Tuning an antibody Fv against aminoglycoside 6-adenylyltransferase

The target is an aminoglycoside 6-adenylyltransferase from the Terrabacteria group, possibly just one domain of it. The binder is an antibody Fv with a heavy chain (HC) and a light chain (LC), each numbered sequentially. All structures and binding outcomes here are predictions, with no measurements behind them.

Target: MRSEQEMLELIVHTAKDNDHIRAAMINGSRVNPNAQRDIFQDFDIIYFVTDIDSFTNDHTWIERFGEIMILQMPEAMGDPPATNDGHFAYLMQFMDGNRIDLTLFSLAKLSEF

Starting design: VH: EVQLVESGGGLVKPGGSLKLSCTASGFTFSNYEMSWVRQTPEKRLEWVAFIDPDGSDAYYPDTVKGRFTISRDNAENTLYLQMSSLKSEDTAIYYCARESNNAFDYWGLGTTLTVSS VL: DIQMTQSPSSLSASLGGRVTITCKASQDVIIYLAWYQHKPGKGPRLLIHYALLLHPGIPSRFSGSGSGRDYSFSISNLEPEDVATYYCLQTQTASSFGAGTKLELK

Co-folded model of the target and the binder:
Amino acid sequence: MRSEQEMLELIVHTAKDNDHIRAAMINGSRVNPNAQRDIFQDFDIIYFVTDIDSFTNDHTWIERFGEIMILQMPEAMGDPPATNDGHFAYLMQFMDGNRIDLTLFSLAKLSEF
Amino acid sequence: EVQLVESGGGLVKPGGSLKLSCTASGFTFSNYEMSWVRQTPEKRLEWVAFIDPDGSDAYYPDTVKGRFTISRDNAENTLYLQMSSLKSEDTAIYYCARESNNAFDYWGLGTTLTVSS
Amino acid sequence: DIQMTQSPSSLSASLGGRVTITCKASQDVIIYLAWYQHKPGKGPRLLIHYALLLHPGIPSRFSGSGSGRDYSFSISNLEPEDVATYYCLQTQTASSFGAGTKLELK
């Protein structure tokens, strides 16, 4: 099972290395010293991107996050798919027990930056 | 735009009490953890209080635990710091700070507390 | 508690130059580390979070690196508006700041 450090470094470097990713939000406050730590490491992240299609035209880019056991893409599951909402999610359960819930969010939707 | 405006600072004698306020605008206040951070006359920054988004949990360093109480009124978009048993070492500029991405991403301009006889 | 040892306490550099500031943590902070700029009369300004990531709107001449206990922050192409005090902050547990570095221009 990959450590929290290994997972965070992977998430952060992915954002730094891709010019289409302009900002990242990674959930979880550590200021609270009594916060309980999940034995299954769940990472809820948002990448704020210049264009969603550069990611979603080929989903294989997510393989860099590890060996995926279960993948859900809620926006791709509809008939017709909900492809024009300014966001797209990859809900990834990995073989090592880690989980990443990743949302891509269009920069045109940012109100807090 | 995100804005945080602190108020309520002043001059207080040792042993006294004071309540600080911080009004928030430009974001959904009830979605965010909030903190108070102070700058001492020596220019050191010290975290002094944290509160979760719904106000149910609060945390403090040992230096102020039992003397300071953080609270929030989400209907009024206001953060509070009730300070009691004030000491000269509590003299500082007090900042209201919003937490995001395990950092304090927006701060106010601060309000000054002076504790002096 | 996690102590942050920030170095140097002050420095002078020329316009257009480059400076580097370091922070060493007493314990592993797992890239839960931020860098701030602080000018008198203003609130601190977040520059970098998660040790490496620029906060939106921050120029790319600011950079951060490091992991574990050892972190660095650099400013390239120094400008007059960079005169300030800079702080590191760990948020791994019970948040604590470095003592600060005062930057002056020659």

At the start, the light chain lies along a target helix. LC Ile30, Ile31 and Tyr32 cover the stretch from Glu4 to Val12, while LC Tyr50, Leu52 and Leu53 gather around Val12. LC Tyr50 and HC Asn101 hydrogen-bond to the backbone of a neighboring target strand, and other heavy-chain residues meet the loop from Arg30 onward. Each round is compared with the reference, the best design so far.

Round 1. LC leucine 52 to phenylalanine is paired with LC alanine 94 to phenylalanine. Leu52 rests on target Val12 and His13, while Ala94 has no lasting contact. Predicted binding is much weaker, and both swaps are dropped. No reliable pose emerges. Either ring may be too bulky, but their effects cannot be separated.

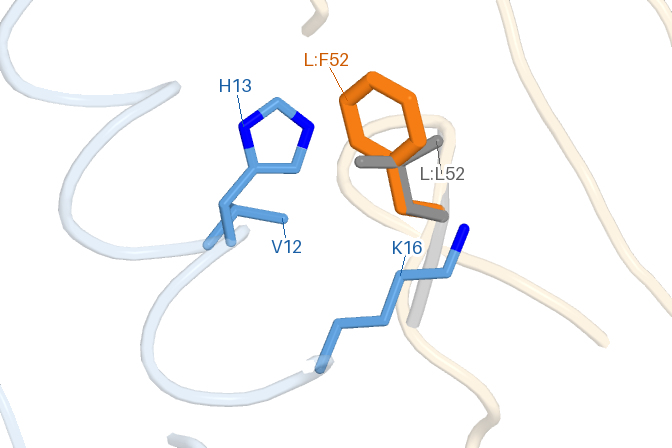
LC leucine 52 to phenylalanine near target Val12, His13 and Lys16, with the old side chain gray, the new one orange and target residues blue. Each close-up shows one of several predicted models, with close polar atoms joined by dashes; some don't hold up in repeat predictions, and the text doesn't count them.

Round 2. The swaps are HC phenylalanine 50 to leucine and LC isoleucine 30 to phenylalanine. Phe50 lies against target Val31 and Asn32, and Ile30 against Gln5. Predicted binding is improved, making this the reference. Leu50 lets go of the loop, Phe30 stays on Gln5, and the pose shifts. LC His49 gains a hydrogen bond to the target's Ala24 backbone as HC Asn101 loses one. LC Leu52 reaches Lys16 and LC Leu54 reaches Ala23, while LC Tyr32 leaves Glu4. The new seating may explain the gain, though this round credits neither swap alone.

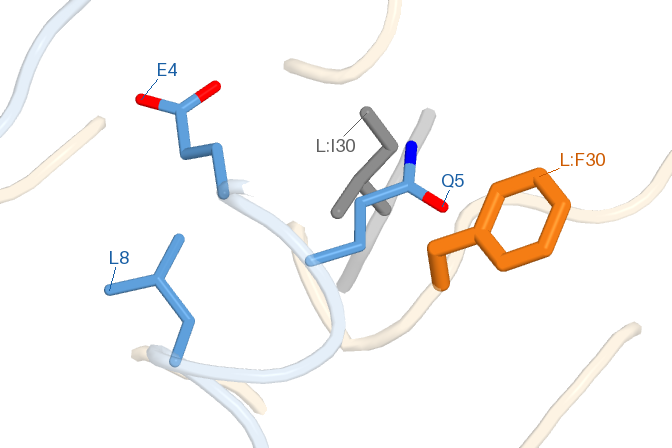
LC isoleucine 30 to phenylalanine, with target Glu4, Gln5 and Leu8.

Round 3. LC tyrosine 32 to isoleucine replaces a ring that sits on target Gln5 and Leu8. The variant is expected to be a weaker binder and is set aside. Ile32 only grazes Leu8, the pose moves, and LC Leu52 loses Lys16. A shorter, branched side chain probably cannot cover the helix as the ring does.

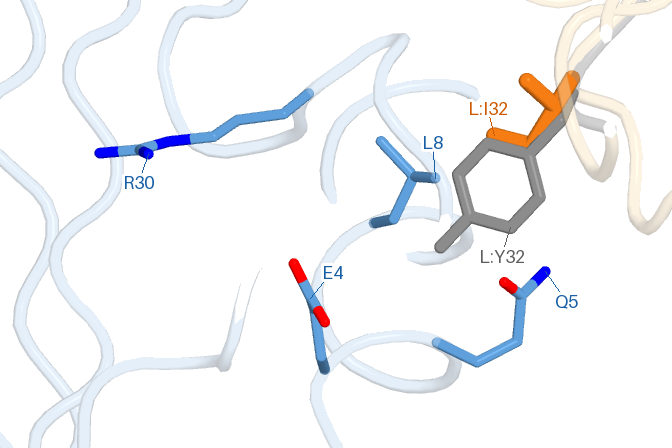
LC tyrosine 32 to isoleucine, with target Glu4, Gln5, Leu8 and Arg30.

Round 4. LC glutamine 92 to valine alters a residue that just brushes target Gln5. The calculation disfavors it, so Gln92 stays. Val92 skims target Asn32, Ala35 and Arg37. Elsewhere, HC Glu33 gains a salt bridge to Arg30, and the LC Phe30 backbone bonds to Gln5. These contacts do not explain the loss, although valine may be a poor match for such polar surroundings.

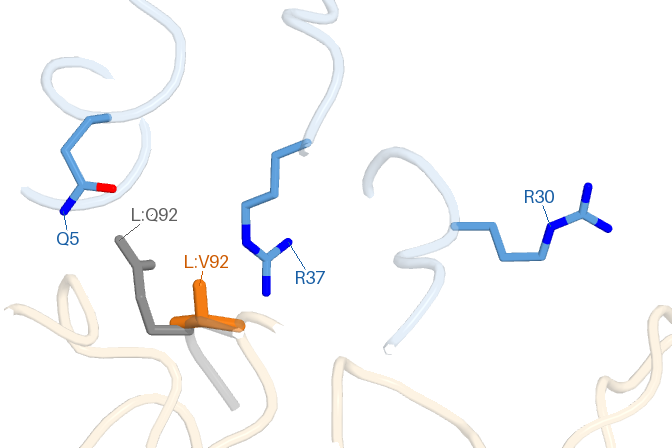
LC glutamine 92 to valine, with target Gln5, Arg30 and Arg37.

Round 5. Next comes LC leucine 54 to tryptophan. Leu54 touches target Ala23 and forms a backbone-to-backbone hydrogen bond with Ala24. Predicted binding is stronger, and the swap joins the reference. Trp54 keeps both contacts and adds Arg22, while the LC Phe30 backbone bonds to Gln5. The broad indole ring plausibly covers more of the strand without disturbing the backbone pairing.

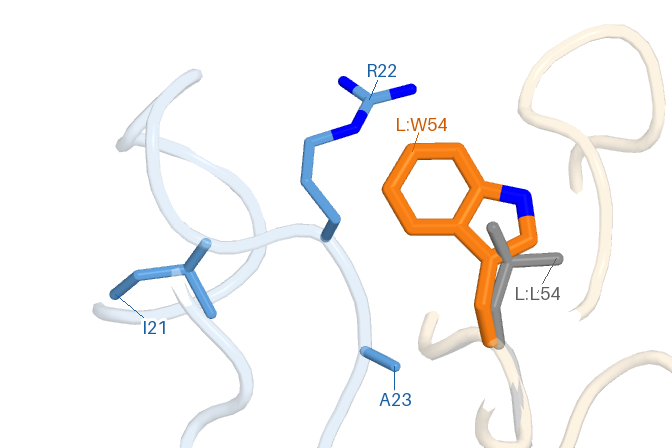
LC leucine 54 to tryptophan, with target Ile21, Arg22 and Ala23.

Round 6. HC serine 100 to glutamine accompanies LC leucine 53 to glutamate. Ser100 lightly touches target Met25 and Asn27, and Leu53 nestles against Val12 and Ala15. Predicted binding is sharply reduced, and neither swap is kept. The model finds no dependable pose. Burying a charge on a nonpolar patch could be costly, but the larger Gln100 may also contribute.

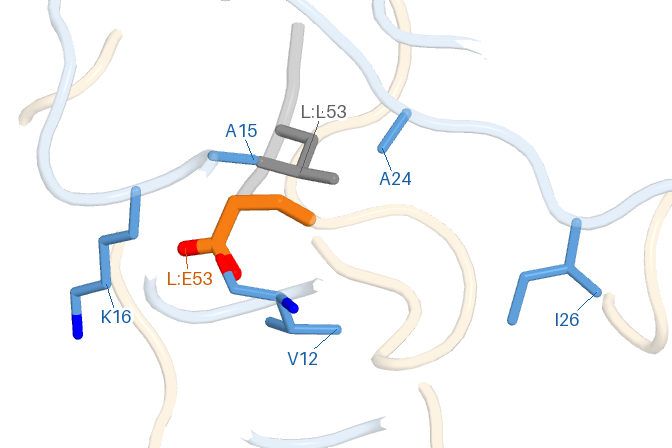
LC leucine 53 to glutamate, with target Val12, Ala15, Lys16, Ala24 and Ile26.

Round 7. The same positions change again, with HC serine 100 to glycine and LC leucine 53 to valine. As before, Ser100 borders the target strand and Leu53 meets Val12 and Ala15. The pair is strongly disfavored by the calculation and is discarded. Again the pose is uncertain. Valine is nonpolar but shorter, so position 53 may need leucine's reach as well, although the glycine clouds that reading.

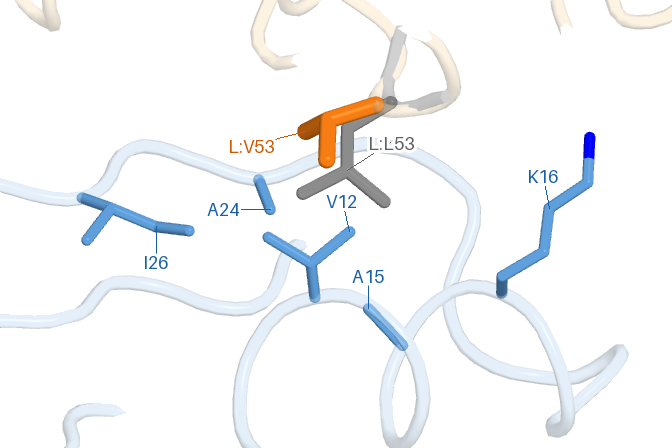
LC leucine 53 to valine, laid onto the earlier design's pose, with target Val12, Ala15, Lys16, Ala24 and Ile26.

Round 8. This round combines HC glutamate 99 to glutamine with LC histidine 55 to glycine. Glu99 forms a salt bridge with target Arg30, and His55 has slight contact with Ala23. A far weaker binder is expected, so the reference stands. No pose can be trusted. Glutamine lacks the charge for the salt bridge and glycine may loosen the light-chain loop, so either could be responsible.

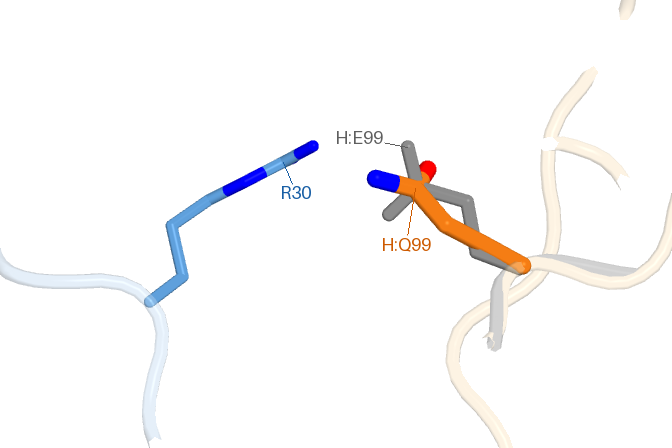
HC glutamate 99 to glutamine, laid onto the earlier design's pose, with target Arg30.

Round 9. LC phenylalanine 30 to valine comes with LC tryptophan 54 to proline. Phe30 meets target Gln5 through both packing and a backbone hydrogen bond. Trp54 covers Arg22 and Ala23 and pairs with the Ala24 backbone. Predicted binding is greatly reduced, and both rings are retained. The variant has no convincing pose. Proline lacks a backbone NH and could disrupt the strand pairing, while valine offers less surface to the helix.

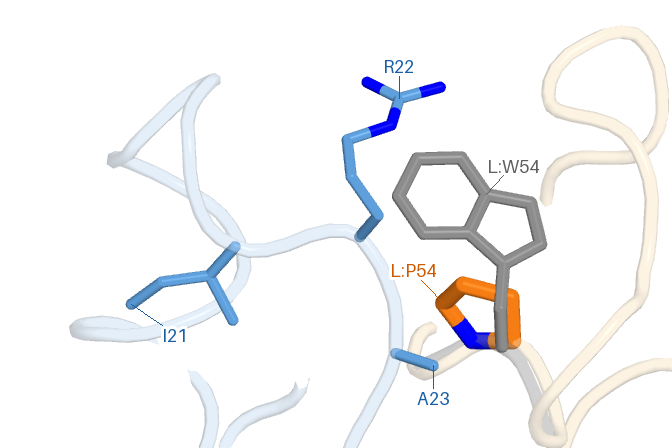
LC tryptophan 54 to proline, laid onto the earlier design's pose, with target Ile21, Arg22 and Ala23.

Round 10. LC phenylalanine 30 to isoleucine restores the starting residue where the ring lies on target Gln5. Predicted binding is weaker, so Phe30 remains. Ile30 still touches Gln5 but lacks the backbone bond, and LC Leu53 trades Ala15 for Ile26. This isolates part of round 2: here phenylalanine is preferred, perhaps because its flat face seats better on the helix.

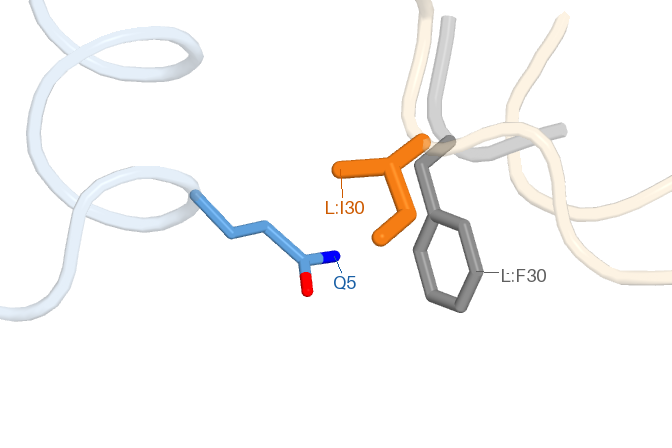
LC phenylalanine 30 to isoleucine, with target Gln5.

Round 11. HC serine 100 to glycine is now paired with LC leucine 52 to glutamate. Ser100 grazes target Met25 and Asn27, and Leu52 touches Val12. The calculation favors the pair, which enters the reference. Gly100 makes no stable contact, while Glu52 keeps Val12 and adds Lys16. LC Phe30 loses its bond to Gln5, and LC Leu53 loses Ala15. An acid near Lys16 may help, although no salt bridge is modelled and neither swap is tested alone. Since Gly100 is tolerated here, Val53 becomes the likelier cause in round 7.

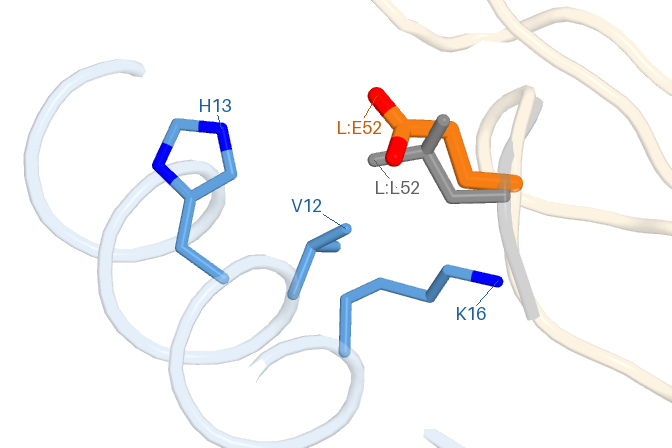
LC leucine 52 to glutamate, with target Val12, His13 and Lys16.

Round 12. LC isoleucine 31 to valine trims a side chain resting on target Leu8. Predicted binding is essentially unchanged, and Ile31 stays. Val31 touches Leu8 and Glu9, and LC Leu53 regains Ala15. Either branched residue seems adequate here.

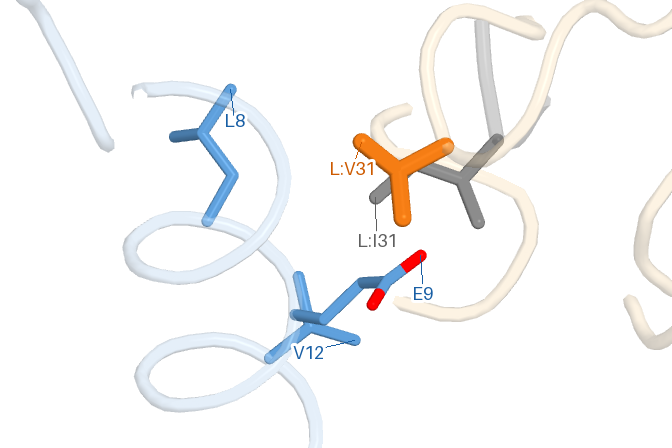
LC isoleucine 31 to valine, with target Leu8, Glu9 and Val12.

Round 13. HC aspartate 57 to glutamate lengthens a residue with no persistent target contact. The calculation shows no clear preference, and the reference holds. Glu57 also stays clear of the target, which likely explains the tie. Elsewhere, HC Glu33 meets Arg30, and LC Ser60 loses a hydrogen bond to Arg22.

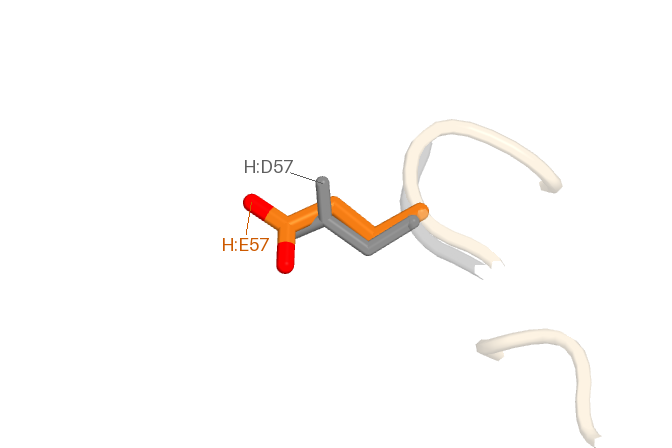
HC aspartate 57 to glutamate, with the old binder laid onto the new pose and no target residue close enough to draw.

Round 14. LC proline 56 to valine changes a residue lying on target Met25 and Phe48. Predicted binding is about the same, so Pro56 is kept. Val56 holds Phe48 but not Met25, and the bond from LC Ser60 to Arg22 disappears. A compact nonpolar side chain may be all this spot requires.

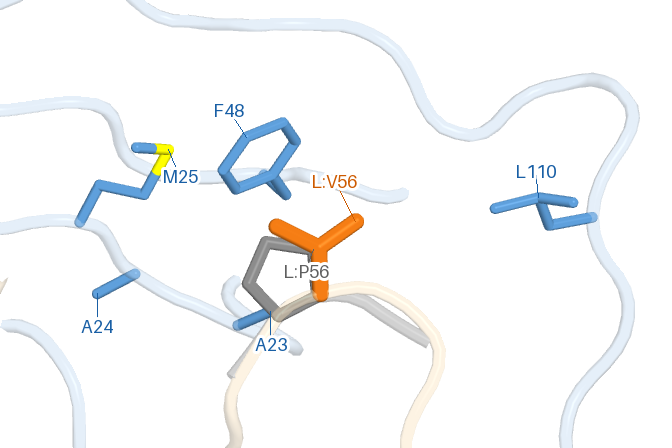
LC proline 56 to valine, with target Ala23, Ala24, Met25, Phe48 and Leu110.

Round 15. LC histidine 49 to leucine replaces a framework residue that hydrogen-bonds to the target's Ala24 backbone. The variant is expected to be a stronger binder and becomes the reference. Leu49 gives up that bond and only brushes Ala24, Met25 and Ile26. LC Leu53 recovers Ala15, while LC Trp54 leaves Arg22. The contacts offer no clear explanation, but leucine may suit these nonpolar neighbors better than histidine does.

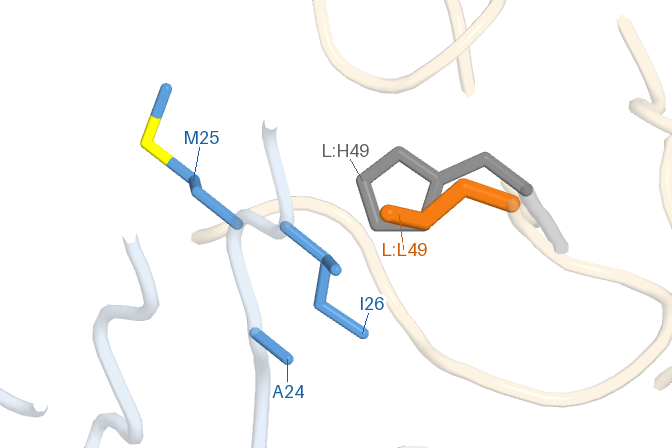
LC histidine 49 to leucine, with target Ala24, Met25 and Ile26.

The round 15 design is the best overall, with a confidently modelled interface and much stronger predicted binding than the start. It carries HC Leu50 and Gly100, along with LC Phe30, Leu49, Glu52 and Trp54.

Final design: VH: EVQLVESGGGLVKPGGSLKLSCTASGFTFSNYEMSWVRQTPEKRLEWVALIDPDGSDAYYPDTVKGRFTISRDNAENTLYLQMSSLKSEDTAIYYCAREGNNAFDYWGLGTTLTVSS VL: DIQMTQSPSSLSASLGGRVTITCKASQDVFIYLAWYQHKPGKGPRLLILYAELWHPGIPSRFSGSGSGRDYSFSISNLEPEDVATYYCLQTQTASSFGAGTKLELK

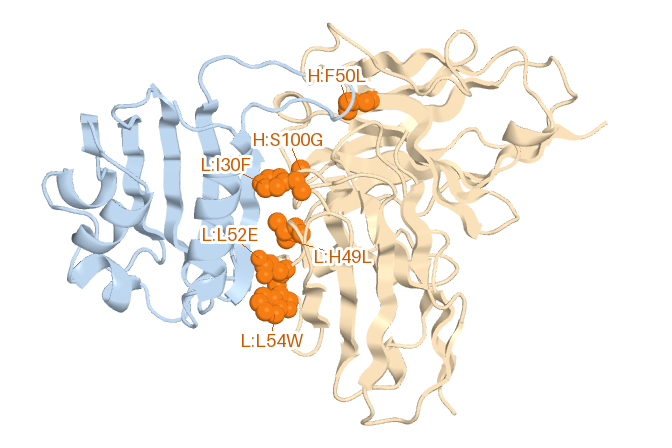
The whole final complex, with the target pale blue, the binder pale orange and side chains that differ from the start as orange spheres.

The predictions favor a binder that covers the target's helix and hydrogen-bonds to the adjacent strand. Along the helix, they favor aromatic rings at LC 30 and 32 over Gln5 and Leu8, isoleucine or valine at LC 31, and leucine at LC 53 against Val12 and Ala15. Glutamate at LC 52 fits beside Lys16, at least together with HC Gly100.

On the strand, LC Tyr50 and HC Asn101 bond to the Ile26 backbone throughout from start to final design, though neither is varied. The calculation prefers tryptophan at LC 54, whose backbone pairs with Ala24, and leucine over histidine at LC 49. Proline or valine serves at LC 56 against Phe48.

The predictions argue against isoleucine at LC 30 or 32 and valine at LC 92. On evidence from paired swaps only, they also caution against shortening or charging LC 53, placing proline at LC 54, adding phenylalanines at LC 52 and 94, and replacing HC Glu99 together with LC His55.